# Side-chain requirements of a minibinder against a DUF1877 family protein

The target is a DUF1877 family protein from a Gammaproteobacteria bacterium, and the sequence used may represent one domain of it. Its binding site combines an exposed loop with neighbouring helices rich in leucines and acidic residues.

Target sequence: MAELFMIGHPSRIEEVTADENPVDLFPCMNTLGIHVEARAQLYSLLTGVFLDDAMQLEPMMQQLTEDGPNIHLLDSSLTRQLADRDEDDIEELVGLWLECEPIEALELDGEDLSDFLFQLVHFCKTATQGDGLGVYLYSDG

Starting minibinder, 66 residues: SKEEKKRDLKVFLIAQSRRNGVNPKEAFSALSEEELLELAEKYRSQGKTAEEVFELLLAEAKEKAQ

Predicted structure:
């Protein structure tokens, strides 16, 4: 299963089982195969923290079975920072992110990254405007 | 690897410079990548925050350039 970001209330997220499909329960967006290290590069570029600290911004909250899938929470400060980006910020970040080595290995172009980042920023905006909502990552392990 | 650490440092400097309105190419020209990495690792080992490390690296570069 592909990795997905999803918006949900913690009380609803904690009730998810391995038998359920998140797209049936929550608003979701596709990660496009952009894995944890590549996402951490984006987070480092946005927040100014070192990469190894950025790797900690998606802490695991739940392991649904021993072999996954897992649910991670996107750090709330990071969610807010993403939510506050405008179009010029997004285009600048895409340009910097495109030059990172993990992205080159994925064979995604600037249009792909721009589409992804616009979606993620919108996703974070939606979550920050809702009562008690967070952005989560559903990962097969 | 040392090459990964240099790459990660470069990303850090770009990110912090953007947040602070600094041109990293001009601001850090007096120090080599190796010098910047050693200083950054030193300051991190002392428990400095990302912001503090950046400010200390800027101060080192300004001192070296004088």

Binder helix 1 lies across the site, reaching target Leu45, Glu92, Leu96 and the loop at Gly48 to Phe50. Binder helices 3 and 4 also meet target Phe50. Each variant is built from, and compared with, the best design so far. All structures and outcomes here come from a structural model, and are plausible predictions that no experiment has checked.

## p.Val11Pro

The p.Val11Pro mutation in helix 1 is predicted to strengthen binding. Valine rests against target Leu45, whereas proline also reaches target Ser44 and Leu51, and binder Ile14 gains contact with target Leu45. Proline usually strains a helix, but here the fit of its compact ring appears to outweigh that cost. The mutation is carried forward.

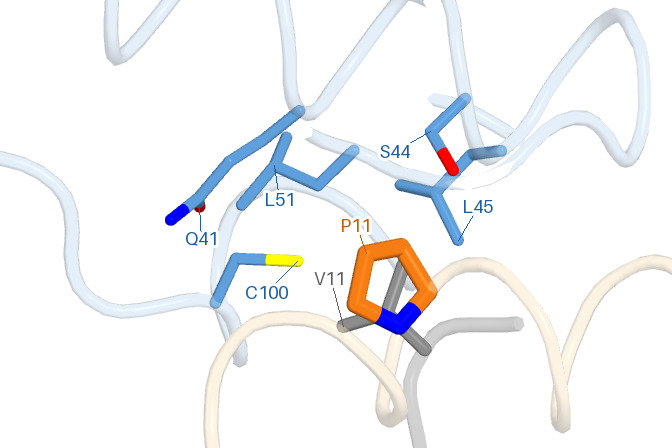
The p.Val11Pro mutation is shown with the old side chain in gray, the new in orange, and target residues, including Ser44, Leu45 and Leu51, in blue. Dashes in these pictures mark polar contacts in a single prediction; the description keeps to bonds found in a majority of the models.

## p.Arg18Tyr, p.Ala50Pro and p.Lys64Arg

With p.Arg18Tyr, p.Ala50Pro and p.Lys64Arg together, predicted affinity falls sharply. In helix 1, Tyr18 replaces a salt bridge to target Glu92 with a hydrogen bond and loses target Leu96. In helix 4, Pro50 adds contact with target Val49, while position 64 still has no steady partner. The lost charge pair is a plausible cause, though it is not isolated.

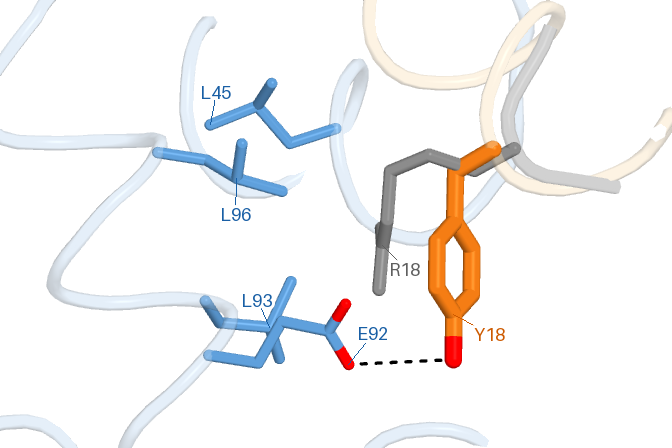
The p.Arg18Tyr mutation appears beside target Glu92, Leu93 and Leu96.

## p.Asp8Glu, p.Lys10Arg and p.Ala15Gly

The helix 1 variant carrying p.Asp8Glu, p.Lys10Arg and p.Ala15Gly is predicted to bind more tightly. Binder Lys10 only grazes target Glu99, but arginine forms a salt bridge with it and a hydrogen bond to the backbone of target Leu96. Binder Glu8 stays against target Leu51, while Gly15 reduces alanine's packing against target Leu45 to a light touch. Arginine's reach may explain the gain, but credit cannot be assigned. All three mutations are kept.

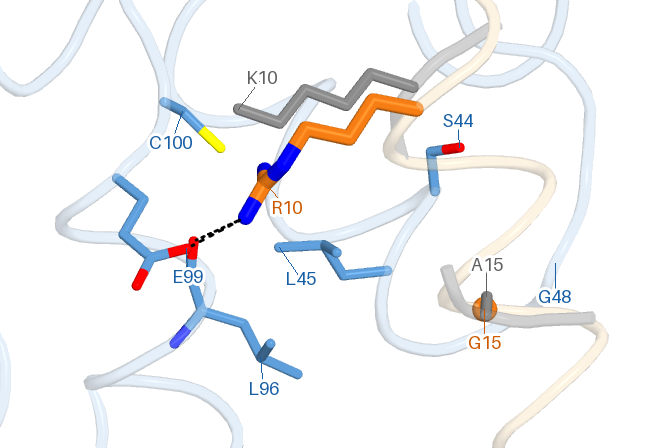
The p.Lys10Arg and p.Ala15Gly mutations are drawn with target Leu45, Leu96 and Glu99.

## p.Phe12Leu

Predicted affinity decreases greatly with p.Phe12Leu in helix 1. Leucine still touches target Phe50, but its backbone no longer bonds to target Ser44, and binder Arg19 loses a hydrogen bond to target Gln81. A flat ring may sit against the target loop better than a branched side chain does.

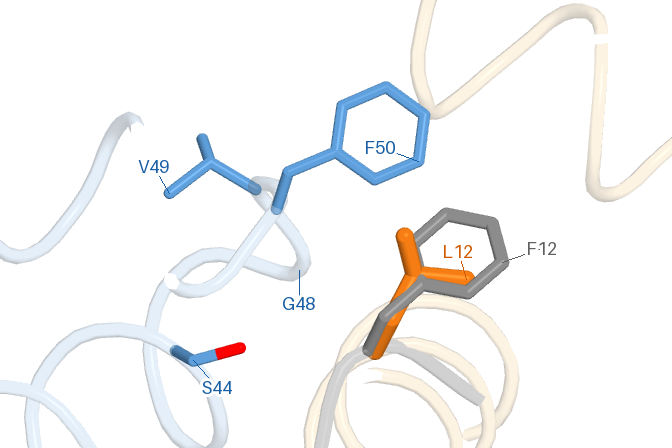
Target Ser44, Gly48, Val49 and Phe50 are shown around p.Phe12Leu.

## p.Arg44Tyr

In helix 3, p.Arg44Tyr is predicted to weaken binding. Tyrosine preserves contact with target Phe50 but gives up the salt bridges to target Asp52 and Asp53, and binder Arg10 loses its bond to the target backbone. The cost could reflect the bulky ring as much as the missing charge.

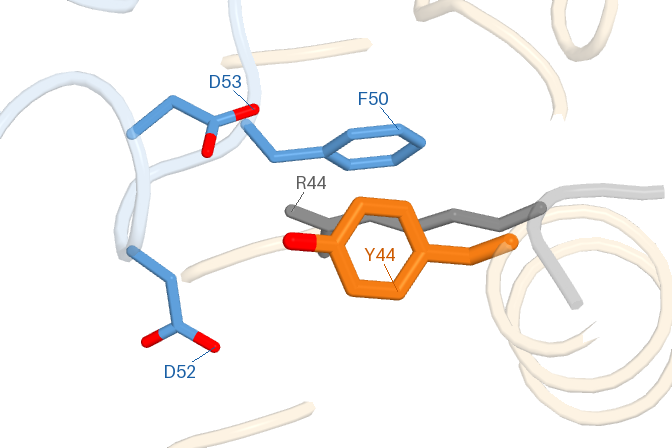
The p.Arg44Tyr mutation is shown with target Phe50, Asp52 and Asp53.

## p.Arg18His

The p.Arg18His variant is predicted to bind much more weakly. Shorter and mostly neutral, histidine hydrogen-bonds to target Glu92 in place of the salt bridge and reaches neither target Leu93 nor the Leu45 backbone. Binder Arg7 and Arg10 also lose their salt bridges, suggesting that position 18 helps to seat the whole helix.

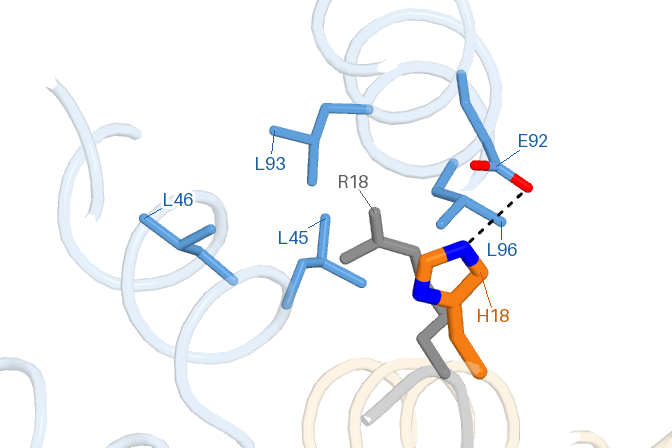
Target Leu45, Glu92 and Leu93 are drawn near p.Arg18His.

## p.Arg19Tyr and p.Arg44Lys

When p.Arg19Tyr is combined with p.Arg44Lys, predicted affinity falls. Arg19, in helix 1, hydrogen-bonds to target Gln81 and the Thr47 backbone, whereas tyrosine finds no lasting contact. Binder Lys44 retains target Phe50 and Asp52 but loses Asp53. Either change could contribute, although position 19 gives up more.

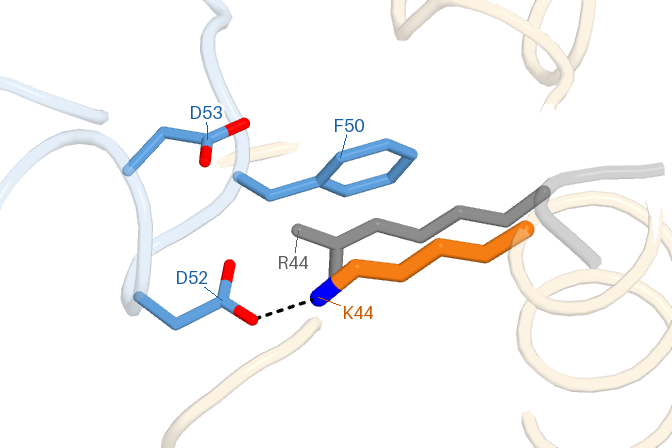
The p.Arg44Lys mutation appears with target Phe50, Asp52 and Asp53.

## p.Arg18Lys

The p.Arg18Lys mutation leaves predicted affinity essentially unchanged. Like histidine, lysine loses target Leu93 and the Leu45 backbone, but it preserves the salt bridge to target Glu92. The comparison suggests that positive charge is the main requirement here. The best design so far retains arginine.

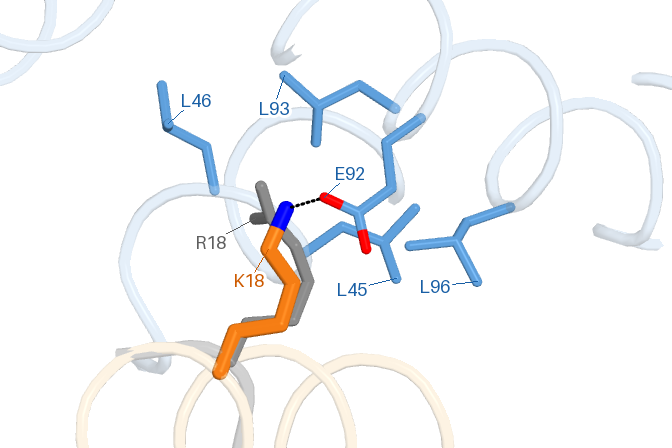
The p.Arg18Lys mutation is drawn beside target Leu45, Glu92 and Leu93.

## p.Pro11Asn, p.Arg19Ser and p.Arg44Lys

Together, p.Pro11Asn, p.Arg19Ser and p.Arg44Lys are predicted to weaken binding severely. Binder Asn11 exchanges packing against target Ser44 for a hydrogen bond to target Gln41. The short Ser19 loses arginine's hydrogen bonds and merely brushes target Thr47, and binder Lys44 again misses target Asp53. The new polar contact apparently cannot offset these combined losses.

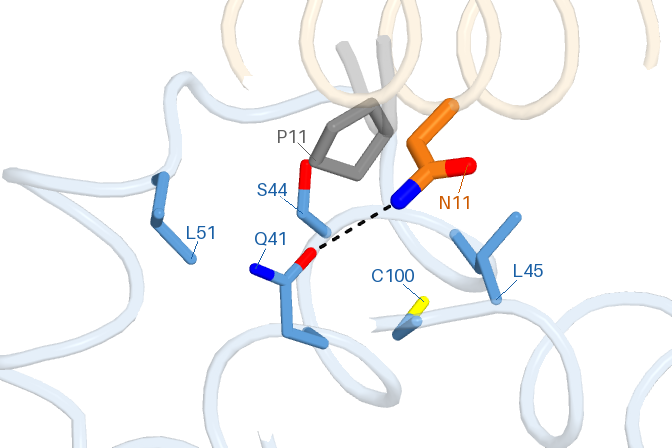
Target Gln41, Ser44 and Leu45 are shown around p.Pro11Asn.

## p.Arg44Ala

With p.Arg44Ala, the binder is predicted to bind about as tightly as before. Alanine still touches target Phe50, although the salt bridges to target Asp52 and Asp53 vanish. These bridges therefore seem dispensable, perhaps because water competes for exposed charges, and their loss alone does not explain the tyrosine result. The mutation is not adopted.

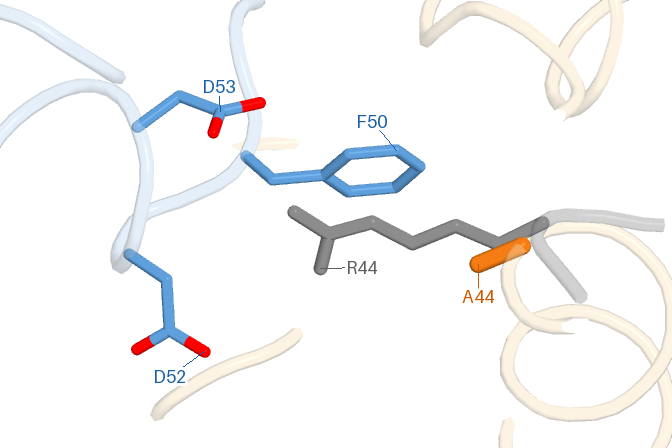
The p.Arg44Ala mutation is shown beside target Phe50, Asp52 and Asp53.

## p.Glu8Ile and p.Phe12His

Predicted affinity rises with p.Glu8Ile and p.Phe12His. Where glutamate touches only target Leu51, binder Ile8 spans target Phe50, Leu51 and Asp52 and forms a main-chain hydrogen bond with the backbone of that leucine. It also removes a negative charge near an acidic patch. Binder His12 keeps a ring against target Phe50 and trades the bond to target Ser44 for one to the Gly48 backbone. Either mutation may help, and both are carried forward, although binder Arg18 now lies near the like-charged target Arg85.

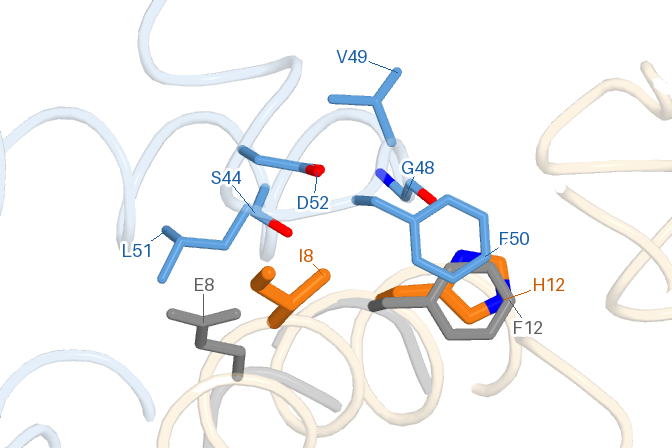
The p.Glu8Ile and p.Phe12His mutations appear with target Gly48, Phe50, Leu51 and Asp52.

## p.Ile8Asp, p.Pro11Ser and p.Asn23Asp

A variant with p.Ile8Asp, p.Pro11Ser and p.Asn23Asp is predicted to bind far more weakly. Binder Asp8 places a negative charge beside target Asp52, and Ser11 gives up proline's packing for a hydrogen bond to target Gln41. Position 23, in a binder loop, has no steady contact before or after. Repulsion and lost nonpolar contact are both plausible causes.

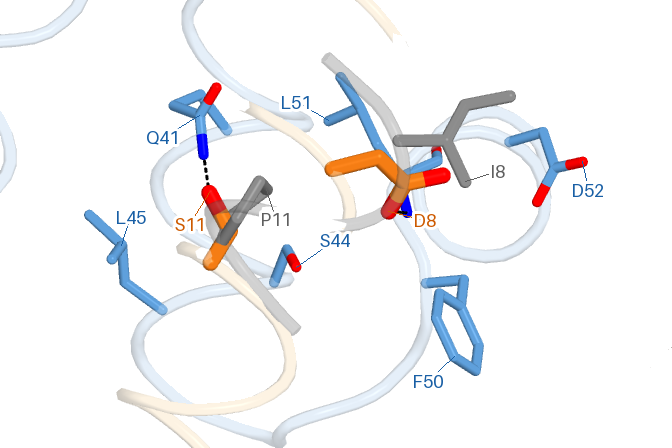
The p.Ile8Asp and p.Pro11Ser mutations are drawn with target Gln41, Leu45, Leu51 and Asp52.

## p.Arg7Leu

For p.Arg7Leu in helix 1, predicted affinity decreases steeply. Arginine only skims target Leu51, whereas leucine lies against target Leu51 and Pro102 and bonds through its backbone to target Gln41. However, binder Ile8 loses its backbone hydrogen bond and its contacts with target Phe50 and Asp52. The new contacts may draw the helix away from more valuable ones.

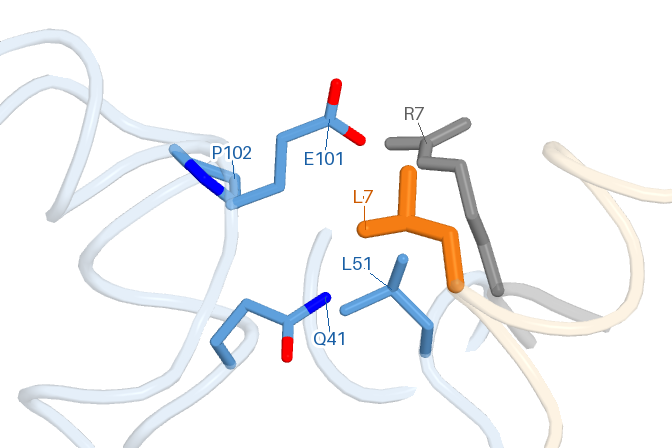
Target Gln41, Leu51, Glu101 and Pro102 are shown near p.Arg7Leu.

## p.Ile8Leu, p.Arg18Tyr and p.Arg19Leu

Combining p.Ile8Leu, p.Arg18Tyr and p.Arg19Leu is predicted to weaken binding greatly. Binder Leu8 loses target Leu51, and Tyr18 hydrogen-bonds to target Asp89 but cannot form the salt bridge to target Glu92. Binder Leu19 touches target Thr47 without any of arginine's hydrogen bonds. Each position sheds a polar interaction, so no single cause can be identified.

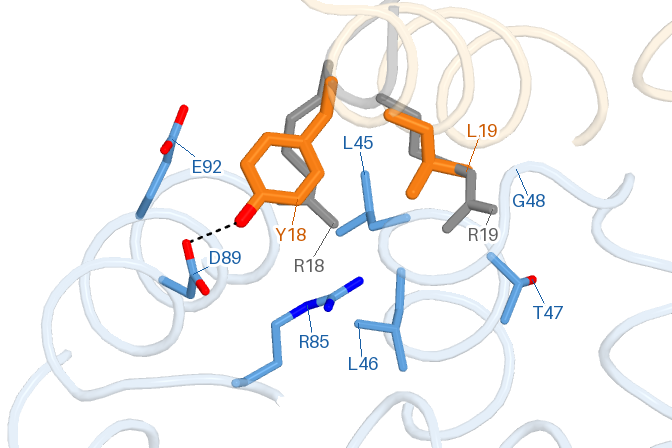
The p.Arg18Tyr and p.Arg19Leu mutations appear with target Thr47, Asp89 and Glu92.

## p.Val53Ile

Predicted affinity holds roughly steady with p.Val53Ile in helix 4. Both side chains rest against target Phe50. Binder Ala40 gains contact with that ring, while Arg10 loses its salt bridge to target Glu99. The extra carbon seems tolerated without net benefit, and valine stays.

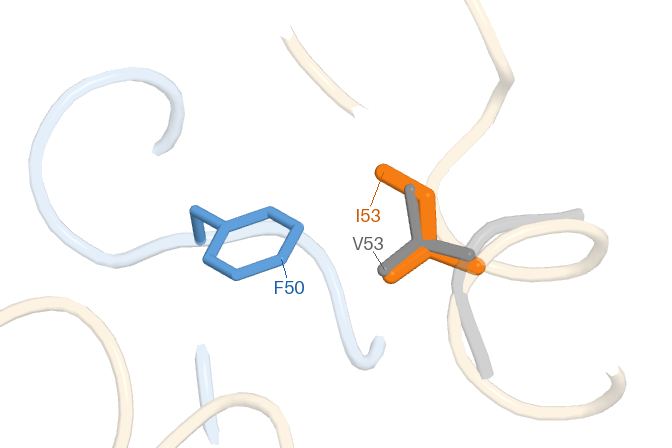
The p.Val53Ile mutation is shown against target Phe50.

## p.Pro11Leu and p.Arg18Glu

With p.Pro11Leu and p.Arg18Glu, predicted affinity falls by a wide margin. The model cannot place this variant reliably, so its contacts are unknown. On chemical grounds, glutamate could repel target Glu92, and leucine could crowd the space that proline occupies.

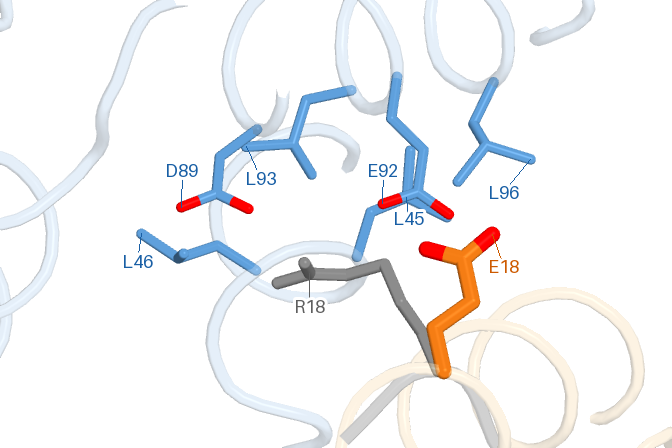
The p.Arg18Glu mutation is shown near target Asp89 and Glu92, with the variant superimposed on the earlier design's pose.

## p.Arg44Gln

The p.Arg44Gln variant is predicted to bind much more weakly. Glutamine keeps target Phe50 and loses the salt bridges, as alanine does with little effect in an earlier background. Here, however, binder Ile8 also loses its backbone hydrogen bond, Arg10 its salt bridge and Pro11 its contact with target Leu51. A shift of helix 1 may be responsible, but the local contacts do not explain why it would occur.

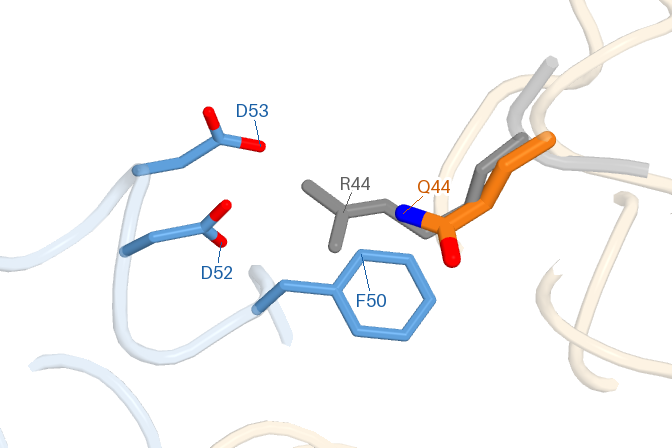
Target Phe50, Asp52 and Asp53 are drawn beside p.Arg44Gln.

## The final design and what the target favors

The best design overall carries p.Asp8Ile, p.Lys10Arg, p.Val11Pro, p.Phe12His and p.Ala15Gly, all in helix 1. It is predicted to bind far more tightly than the starting design, and its interface is modelled with confidence.

Final sequence: SKEEKKRILRPHLIGQSRRNGVNPKEAFSALSEEELLELAEKYRSQGKTAEEVFELLLAEAKEKAQ

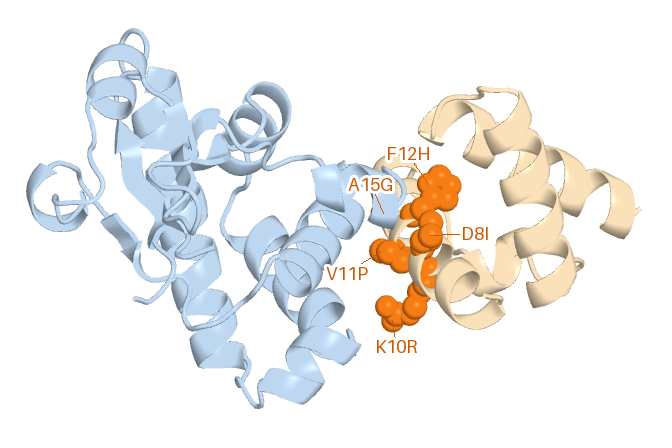
The final complex is shown with the target in pale blue, the binder in pale orange and the side chains that differ from the start as orange spheres.

The predictions favor a binder that fits closely against the target from Ser44 to Asp52. On the binder, this means isoleucine at position 8, a compact proline at 11 and a ring at 12, with histidine supported only alongside Ile8. Binder Ile14 covers target Leu45 and Leu96, while binder Ala50 and Val53 flank target Phe50.

Around this patch, the predictions favor a positive charge at binder position 18, either arginine or lysine, facing target Glu92. They also favor arginine at 19, donating hydrogen bonds to the target backbone and Gln81, and at 10, facing target Glu99, although both are tested only in combined variants. Binder position 44 accepts arginine or alanine, but tyrosine and glutamine fare poorly.

The changes to avoid are leucine at binder position 7 or 12 and loss of the positive charge at 18. Combined variants also argue against aspartate at 8 and against exchanging Pro11 for a small polar residue. Added contacts appear to be of little value when they displace helix 1 from the target loop.